Q: Which surface of the target does the binder cover?

A: The target is a HEPN domain-containing protein from Hyphomicrobiales. The 78-residue minibinder lays several strands and a helix over a mostly helical surface, where leucines and aromatic rings lie alongside polar side chains. All structures and effects on binding here come from a prediction model, so they are plausible estimates rather than measurements.

Q: The target sequence is: MKAEELRARRILAFRDLAAQELDAARLLAEGHGAQAAYFLQQSVEKLARGLLEMLDIPVGPTHNIQQLARMMDGRPEWTERFAALDELSVASTRYRYPGPKGNISTVDPKRLGELIVAVTALHEEFAAVLTAFTRKNGG

The starting binder is: GLVLSMEMPMDEDDFDFFIDMAKGWEKDDKDLTFDVDFEKLKEPGGKLTMSSKDGNTKMELENVSKNSARLRIYKKEN

Structure prediction before any mutation:
């Protein structure tokens, strides 16, 4: 199997997992806001990794959205797009909440809804970029 | 019924996040957490179940291995 074909398979795997994580976030949004935010972060991270695969940029063991966004060197529109979603990393990680052990972390439901809309739009843009990528590399 | 079942990468810090969240739920509302064995959750086969206050959404997280979990989401419909 050619290296280009293996890379394309990895990109599709990131897309598929990210889509399931977005679905999980939508299903959890009412009643499980903190968990929904966690899955939104995971979804965004997978899309970022998929884009970095398309750019053929090697990715280290980071899980930080802002760090992944900075690796999209020369693509300021993507860097800005992912950086705008980095609040998900902060909102969803237990190390940023001084007392998740004392209380369930509260996520503003209005903001969570806005983030779900933003991540949905990111998925649509990713799909368009992926289609262009497969046409260019399949032809 | 069951509306989502997926396996995903999850490390020990991810499991700790869900454990800490569940402990917060127990403190604030003890009716929201079912059959939780926090020490076993980090071992394969361990499970955490969390239900929304209205009972309409249940999530179950199962430890498949130290690097993966299975998420199940149930919606109260019909």
């Amino acid at each position: 199997m050619k290296a280009e074909e293996l890379r394309a398979r990895r990109i599709l795997a990131f897309r598929d997992l990210a889509a399931q994580e977005l679905d999980a976030a939508r299903l959890l949004a009412e009643g499980h806001g903190a968990q929904a935010a966690y899955f939104l972060q995971q979804s965004v991270e997978k899309l970022a990794r998929g884009l970095l695969e398309m750019l053929d940029i090697p990715v280290g063991p980071t899980h930080n959205i802002q760090q992944l966004a900075r690796m999209m060197d020369g693509r300021p529109e993507w860097t800005e797009r992912f950086a705008a979603l980095d609040e998900l990393s902060v909102a969803s990680t237990r190390y940023r909440y001084p007392g998740p052990k004392g209380n369930i972390s509260t996520v503003d439901p209005k903001r969570l809804g806005e983030l779900i809309v933003a991540v949905t739009a990111l998925h649509e843009e990713f799909a368009a970029v992926l289609t262009a990528f497969t046409r260019k590399n399949g032809g | 019924g069951l509306v989502l079942s997926m396996e995903m990468p999850m490390d020990e810090d991810d499991f700790d996040f869900f454990i800490d969240m569940a402990k917060g739920w127990e403190k604030d509302d003890k009716d929201l957490t079912f059959d939780v064995d926090f020490e076993k959750l980090k071992e394969p086969g361990g499970k955490l179940t969390m239900s929304s206050k209205d009972g309409n959404t249940k999530m179950e997280l199962e430890n498949v291995s130290k690097n993966s979990a299975r998420l199940r989401i149930y919606k109260k419909e019909n």

What happens when the binder takes Asp13His and Ile73His?

A: The pair is predicted to be highly deleterious, and the mutant cannot be placed reliably. Binder Ile73, on strand 5, rests against target Ala24, Leu27 and Leu28, while Asp13 in the helix has no stable partner. A polar ring on that hydrophobic patch is the likelier problem.

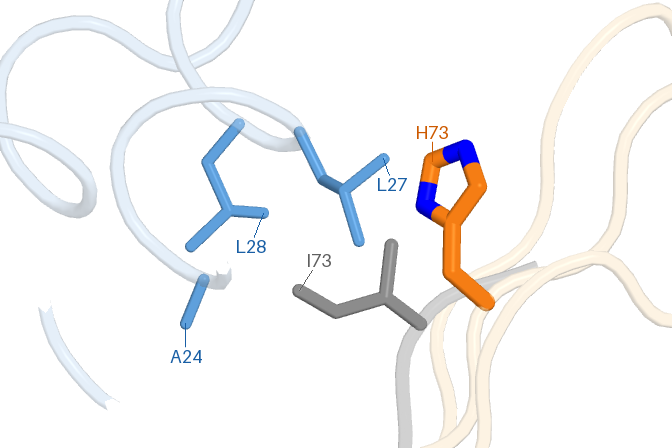
Ile73His is shown with target Ala24, Leu27 and Leu28, with the old side chain gray, the new one orange and target residues blue. The close-ups each come from a single predicted structure, whose polar contacts are dashed; the text goes by what most predictions agree on, which may be fewer bonds.

Q: How about Asp20Met with Leu71Glu?

A: By the model, this mutant is far less likely to bind than the start, and its position is uncertain. Binder Asp20, in the helix, makes no lasting contact, but Leu71 on strand 5 meets target Phe39. Burying a carboxylate beside that ring would probably be costly.

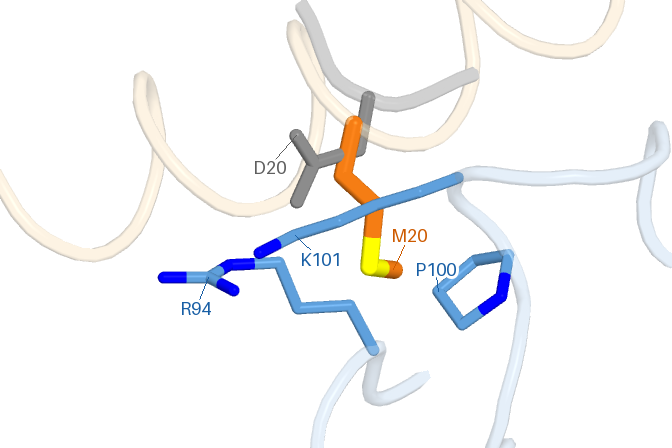
Asp20Met is overlaid on the earlier pose, with target Arg94, Pro100 and Lys101.

Q: And Met8Pro with Met50Arg?

A: This is a much poorer predicted binder, with no dependable arrangement. Binder Met8 on strand 1 normally touches target Phe39, and Met50 on strand 3 touches target Gln35. Proline can disrupt a strand and arginine brings bulk and charge, so either could be responsible.

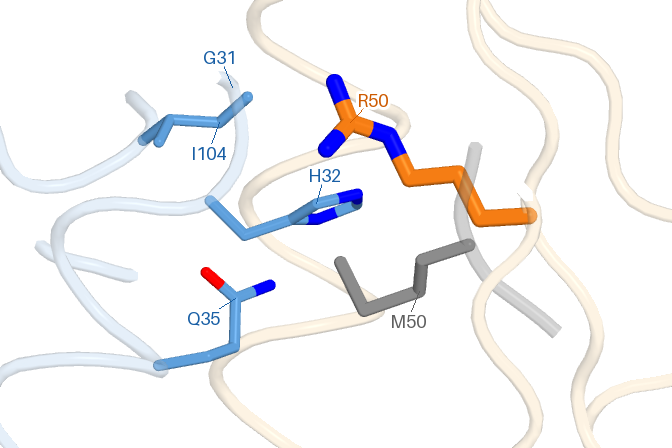
Met50Arg is superimposed on the earlier pose, near target Gly31, His32, Gln35 and Ile104.

Q: What do Met59Arg and Leu71Phe do?

A: They are predicted to be very harmful. In the start, binder Met59 on strand 4 lies against target Leu28 and Gln35, and Leu71 against target Phe39. Buried charge or crowding by the larger ring may explain the loss, but the mutant's placement is too uncertain to tell.

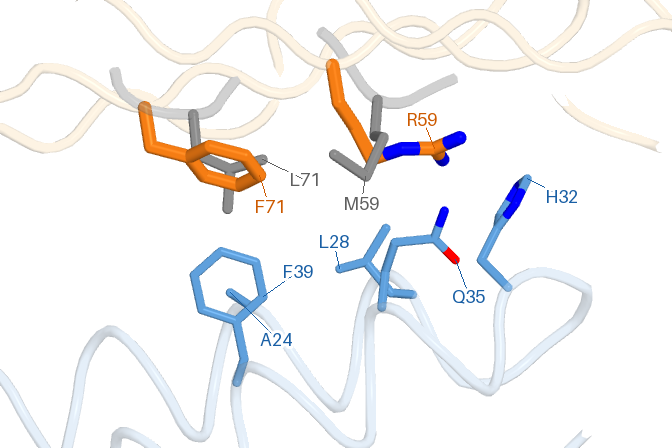
Met59Arg and Leu71Phe appear with target Ala24, Leu28, His32, Gln35 and Phe39.

Q: What about Leu4Trp and Ile73Leu?

A: Binding becomes much less likely, by the model, and no convincing complex emerges. Binder Leu4, on strand 1, shares target Ala24 and Leu27 with Ile73. Both replacements are hydrophobic, which suggests that shape matters here too, though neither is tested alone.

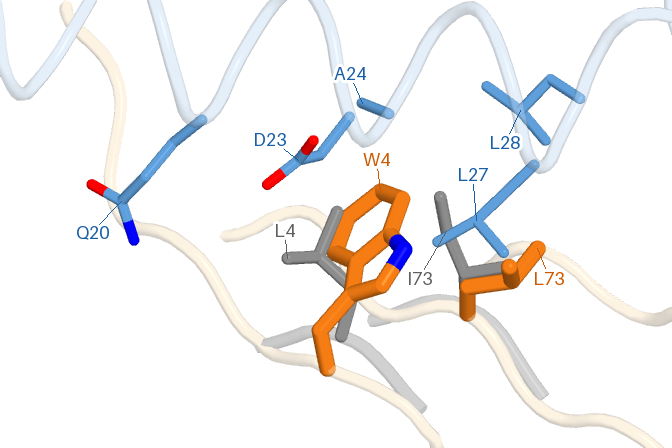
Leu4Trp and Ile73Leu are overlaid on the earlier pose, beside target Gln20, Asp23, Ala24, Leu27 and Leu28.

Q: How do Met6Ile and Asp13Ser fare?

A: They are predicted to be neutral, so the start remains the incumbent. On strand 1, binder Ile6 keeps methionine's contact with target Gln20. Binder Ser13 grazes target Arg96, while Met50 slips off target Gln35, with no clear net effect.

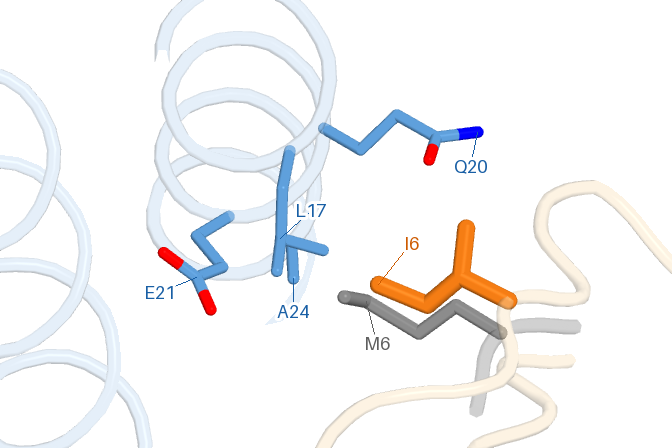
Met6Ile is shown among target Leu17, Gln20, Glu21 and Ala24.

Q: What comes of Trp25Gln with Met50Gln?

A: The pair is predicted to be beneficial, and both mutations carry forward. In the binder's helix, Trp25 leans on target His32 and Ile104, whereas Gln25 hydrogen-bonds to target Gln35. Binder Gln50 also bonds to Gln35, where methionine only packs, and it meets target His32 with a backbone hydrogen bond as well.

Satisfying these polar groups plausibly outweighs the losses: binder Ser52 and Thr57 give up backbone hydrogen bonds to His32, and Asp14 stops packing against target Tyr38. The credit cannot be divided between the glutamines.

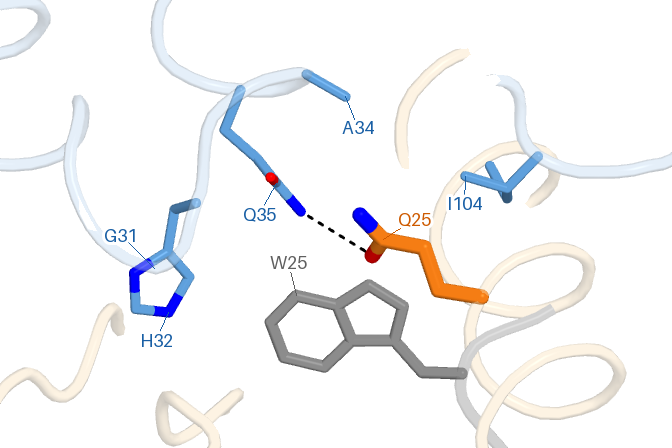
Trp25Gln is drawn with target Gly31, His32, Ala34, Gln35 and Ile104.

Q: And Phe17Ser with Phe18Arg?

A: That mutant is a far poorer predicted binder than the new incumbent. From the binder's helix, Phe17 covers target Tyr38 and Ser92, and Phe18 covers target Gln35, Tyr38 and Phe39. Ser17 instead hydrogen-bonds to the target backbone at Tyr95 and Arg96, while Arg18 bonds to Gln35 and still touches Tyr38. Binder Asp14 also loses its hydrogen bond to Tyr38. The new polar links apparently cannot replace the aromatic packing.

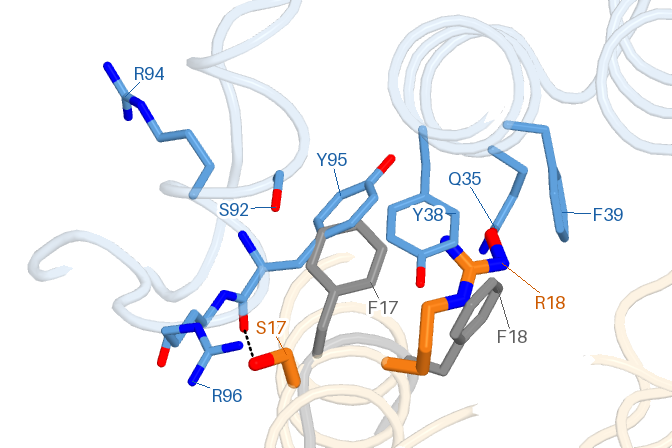
Phe17Ser and Phe18Arg appear with target residues including Gln35, Tyr38, Phe39, Tyr95 and Arg96.

Q: What is the effect of Asp14Glu and Lys75Leu?

A: They are predicted to be harmless but offer no gain, so neither is kept. In the binder's helix, Asp14 hydrogen-bonds to target Tyr38 and forms a salt bridge with target Arg94; the longer Glu14 bonds to target His63 instead. On strand 5, Leu75 only brushes target Leu27, losing lysine's bond to its backbone. Added packing elsewhere, such as binder Phe17 against target Ala91, may compensate.

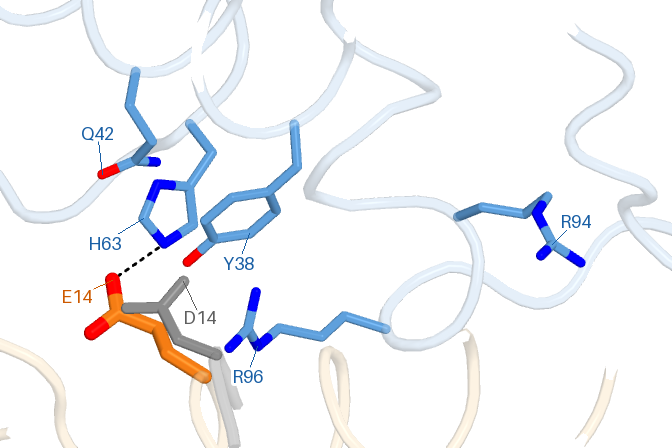
Asp14Glu is shown with target Tyr38, Gln42, His63, Arg94 and Arg96.

Q: How about Asp11Glu with Leu71Arg?

A: The prediction is strongly deleterious, with no trustworthy placement. Binder Asp11 sits in a loop without a regular partner, so suspicion falls on Leu71Arg, which puts a long, charged side chain where leucine meets target Phe39.

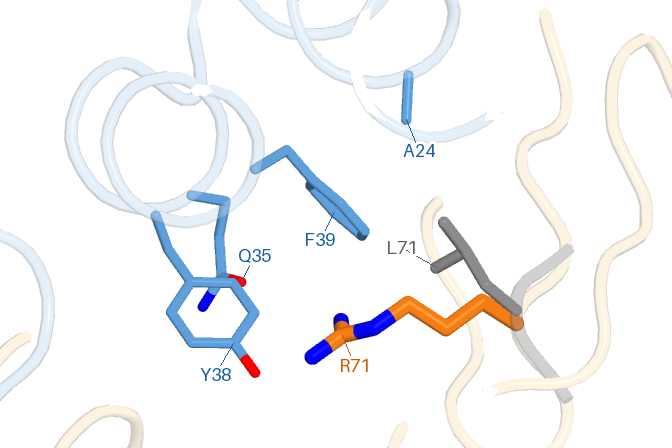
Leu71Arg is drawn beside target Ala24, Gln35, Tyr38 and Phe39.

Q: What do Ser52Thr and Val64Leu do?

A: They give a better predicted binder, which becomes the incumbent. On strand 3, binder Ser52 touches target Gly31, while Thr52, with its extra methyl, reaches target His32 too. Binder Thr57 regains its backbone hydrogen bond to His32, and Gln50 trades its backbone bond to that residue for a side-chain one. Binder position 64, in a loop, has no stable target contact either way. A snugger fit around His32 is the natural inference, though Leu64 could contribute indirectly.

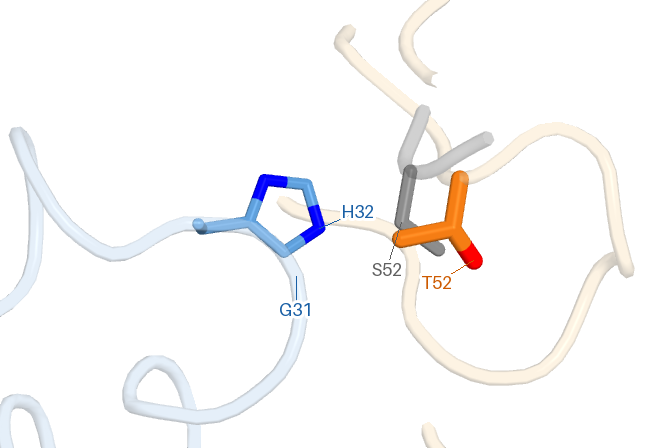
Ser52Thr is shown next to target Gly31 and His32.

Q: And Gln25Leu with Gln50Leu?

A: These are predicted to be harmful. Binder Leu50 still contacts target Gln35 and Leu25 skims target Ala34 and Gln35, but the glutamines' hydrogen bonds to Gln35 and His32 vanish. Binder Asp28 gains a contact with target Asn103, evidently too little to compensate. This patch seems to prefer polar partners.

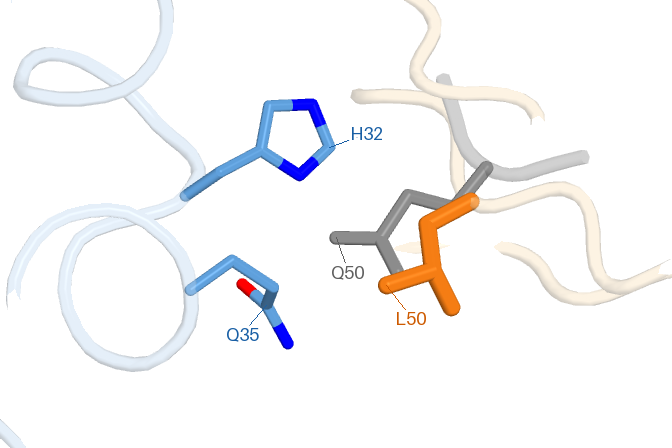
Gln50Leu appears with target His32 and Gln35.

Q: What happens with Leu32Phe and Lys58His?

A: The mutant is less likely to bind, by the model. Binder Leu32 on strand 2 lightly touches target Gly31 and His32, and Lys58 on strand 4 grazes that same histidine. Neither replacement holds a contact, and binder Gln50 and Thr57 lose hydrogen bonds to His32. These peripheral positions may therefore help align their neighbors.

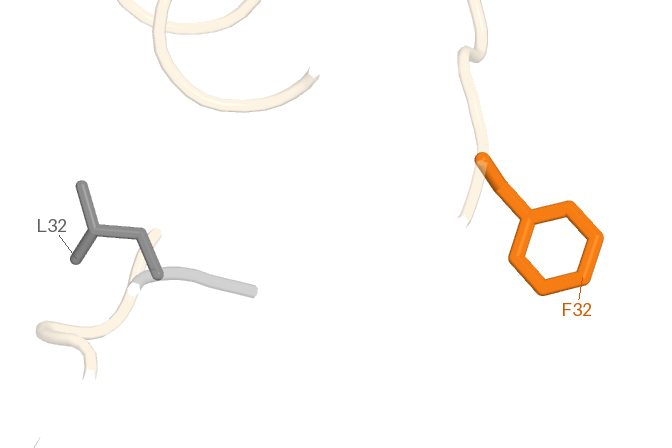
Leu32Phe is shown with the old binder laid onto the new pose and no target residue close enough to draw.

Q: How do Leu4Arg and Leu71Asp fare?

A: They are predicted to be severely deleterious, leaving the complex ill-defined. The binder's leucines cover target Ala24 and Leu27 from position 4, and Phe39 from position 71. Those nonpolar side chains presumably give charged groups nothing in return for shedding water.

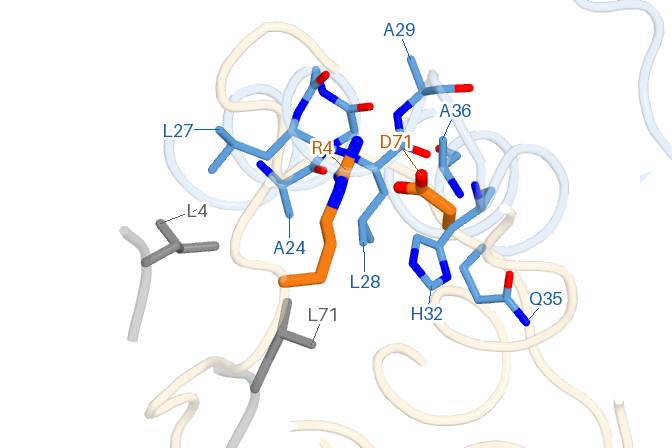
Leu4Arg and Leu71Asp are overlaid on the earlier pose, with target residues including Ala24, Leu27, Leu28 and Gln35.

Q: What about Asp13Ser with Asp31Asn?

A: The predicted effect is neutral, and the incumbent stays. Binder position 13 swaps a glancing contact with target Arg96 for one with Arg94, and loop position 31 remains without a steady partner. Binder Met21 picks up target Ile104 with no evident benefit.

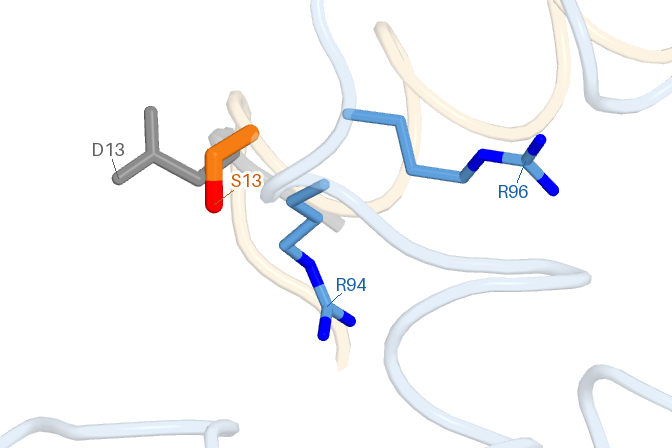
Asp13Ser is drawn near target Arg94 and Arg96.

Q: And Asp14Glu with Lys75Leu, on the present incumbent?

A: Again they are predicted to be neutral and are not kept. Binder Asp14 now only skims target Tyr38, His63 and Arg96, while Glu14 rests on His63. Binder Leu75 loses the hydrogen bond and most of the packing with target Leu27, and Leu4 gains target Asp23. Both mutated positions appear to have some latitude.

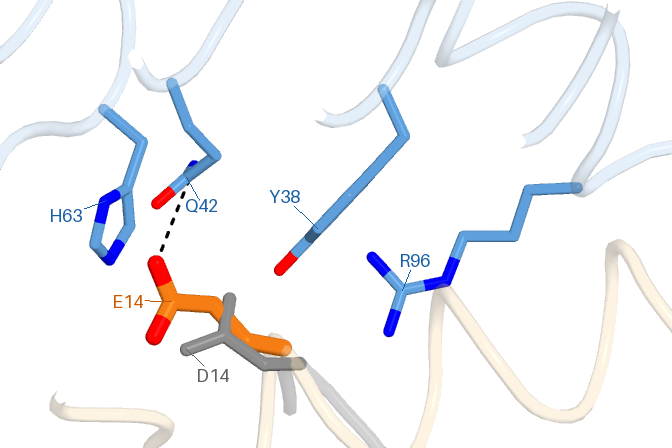
Asp14Glu appears with target Tyr38, Gln42, His63 and Arg96.

Q: Which design is best overall?

A: The one carrying Trp25Gln, Met50Gln, Ser52Thr and Val64Leu. It is a far better predicted binder than the start, with a confidently modelled interface.

Its sequence is: GLVLSMEMPMDEDDFDFFIDMAKGQEKDDKDLTFDVDFEKLKEPGGKLTQSTKDGNTKMELENLSKNSARLRIYKKEN

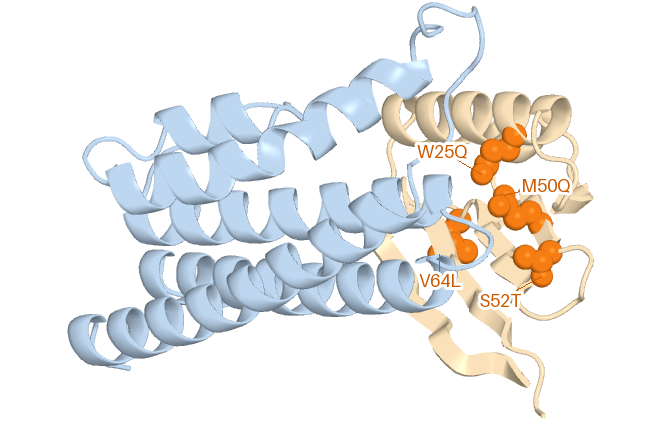
The whole final complex shows the target in pale blue and the binder in pale orange, with side chains that differ from the start as orange spheres.

Q: What does this target want from a binder?

A: The predictions favor well-fitted hydrophobic side chains beside a small polar network, though paired mutations leave individual roles inferred. Binder Leu4, Met59 and Ile73 cover the target's Ala24, Leu27 and Leu28 patch. Binder Met8 and Leu71 meet target Phe39, and the rings of Phe17 and Phe18 cover target Tyr38. Around target His32 and Gln35, the model prefers hydrogen-bonding glutamines at binder positions 25 and 50, supported by Thr52 and Thr57.

Binder positions 6, 13, 14, 31 and 75 tolerate the substitutions tried. The predictions argue against charge or extra bulk in the hydrophobic patches, especially at 4 and 71, against making 17 and 18 polar, and against removing hydrogen-bond partners for target His32 and Gln35.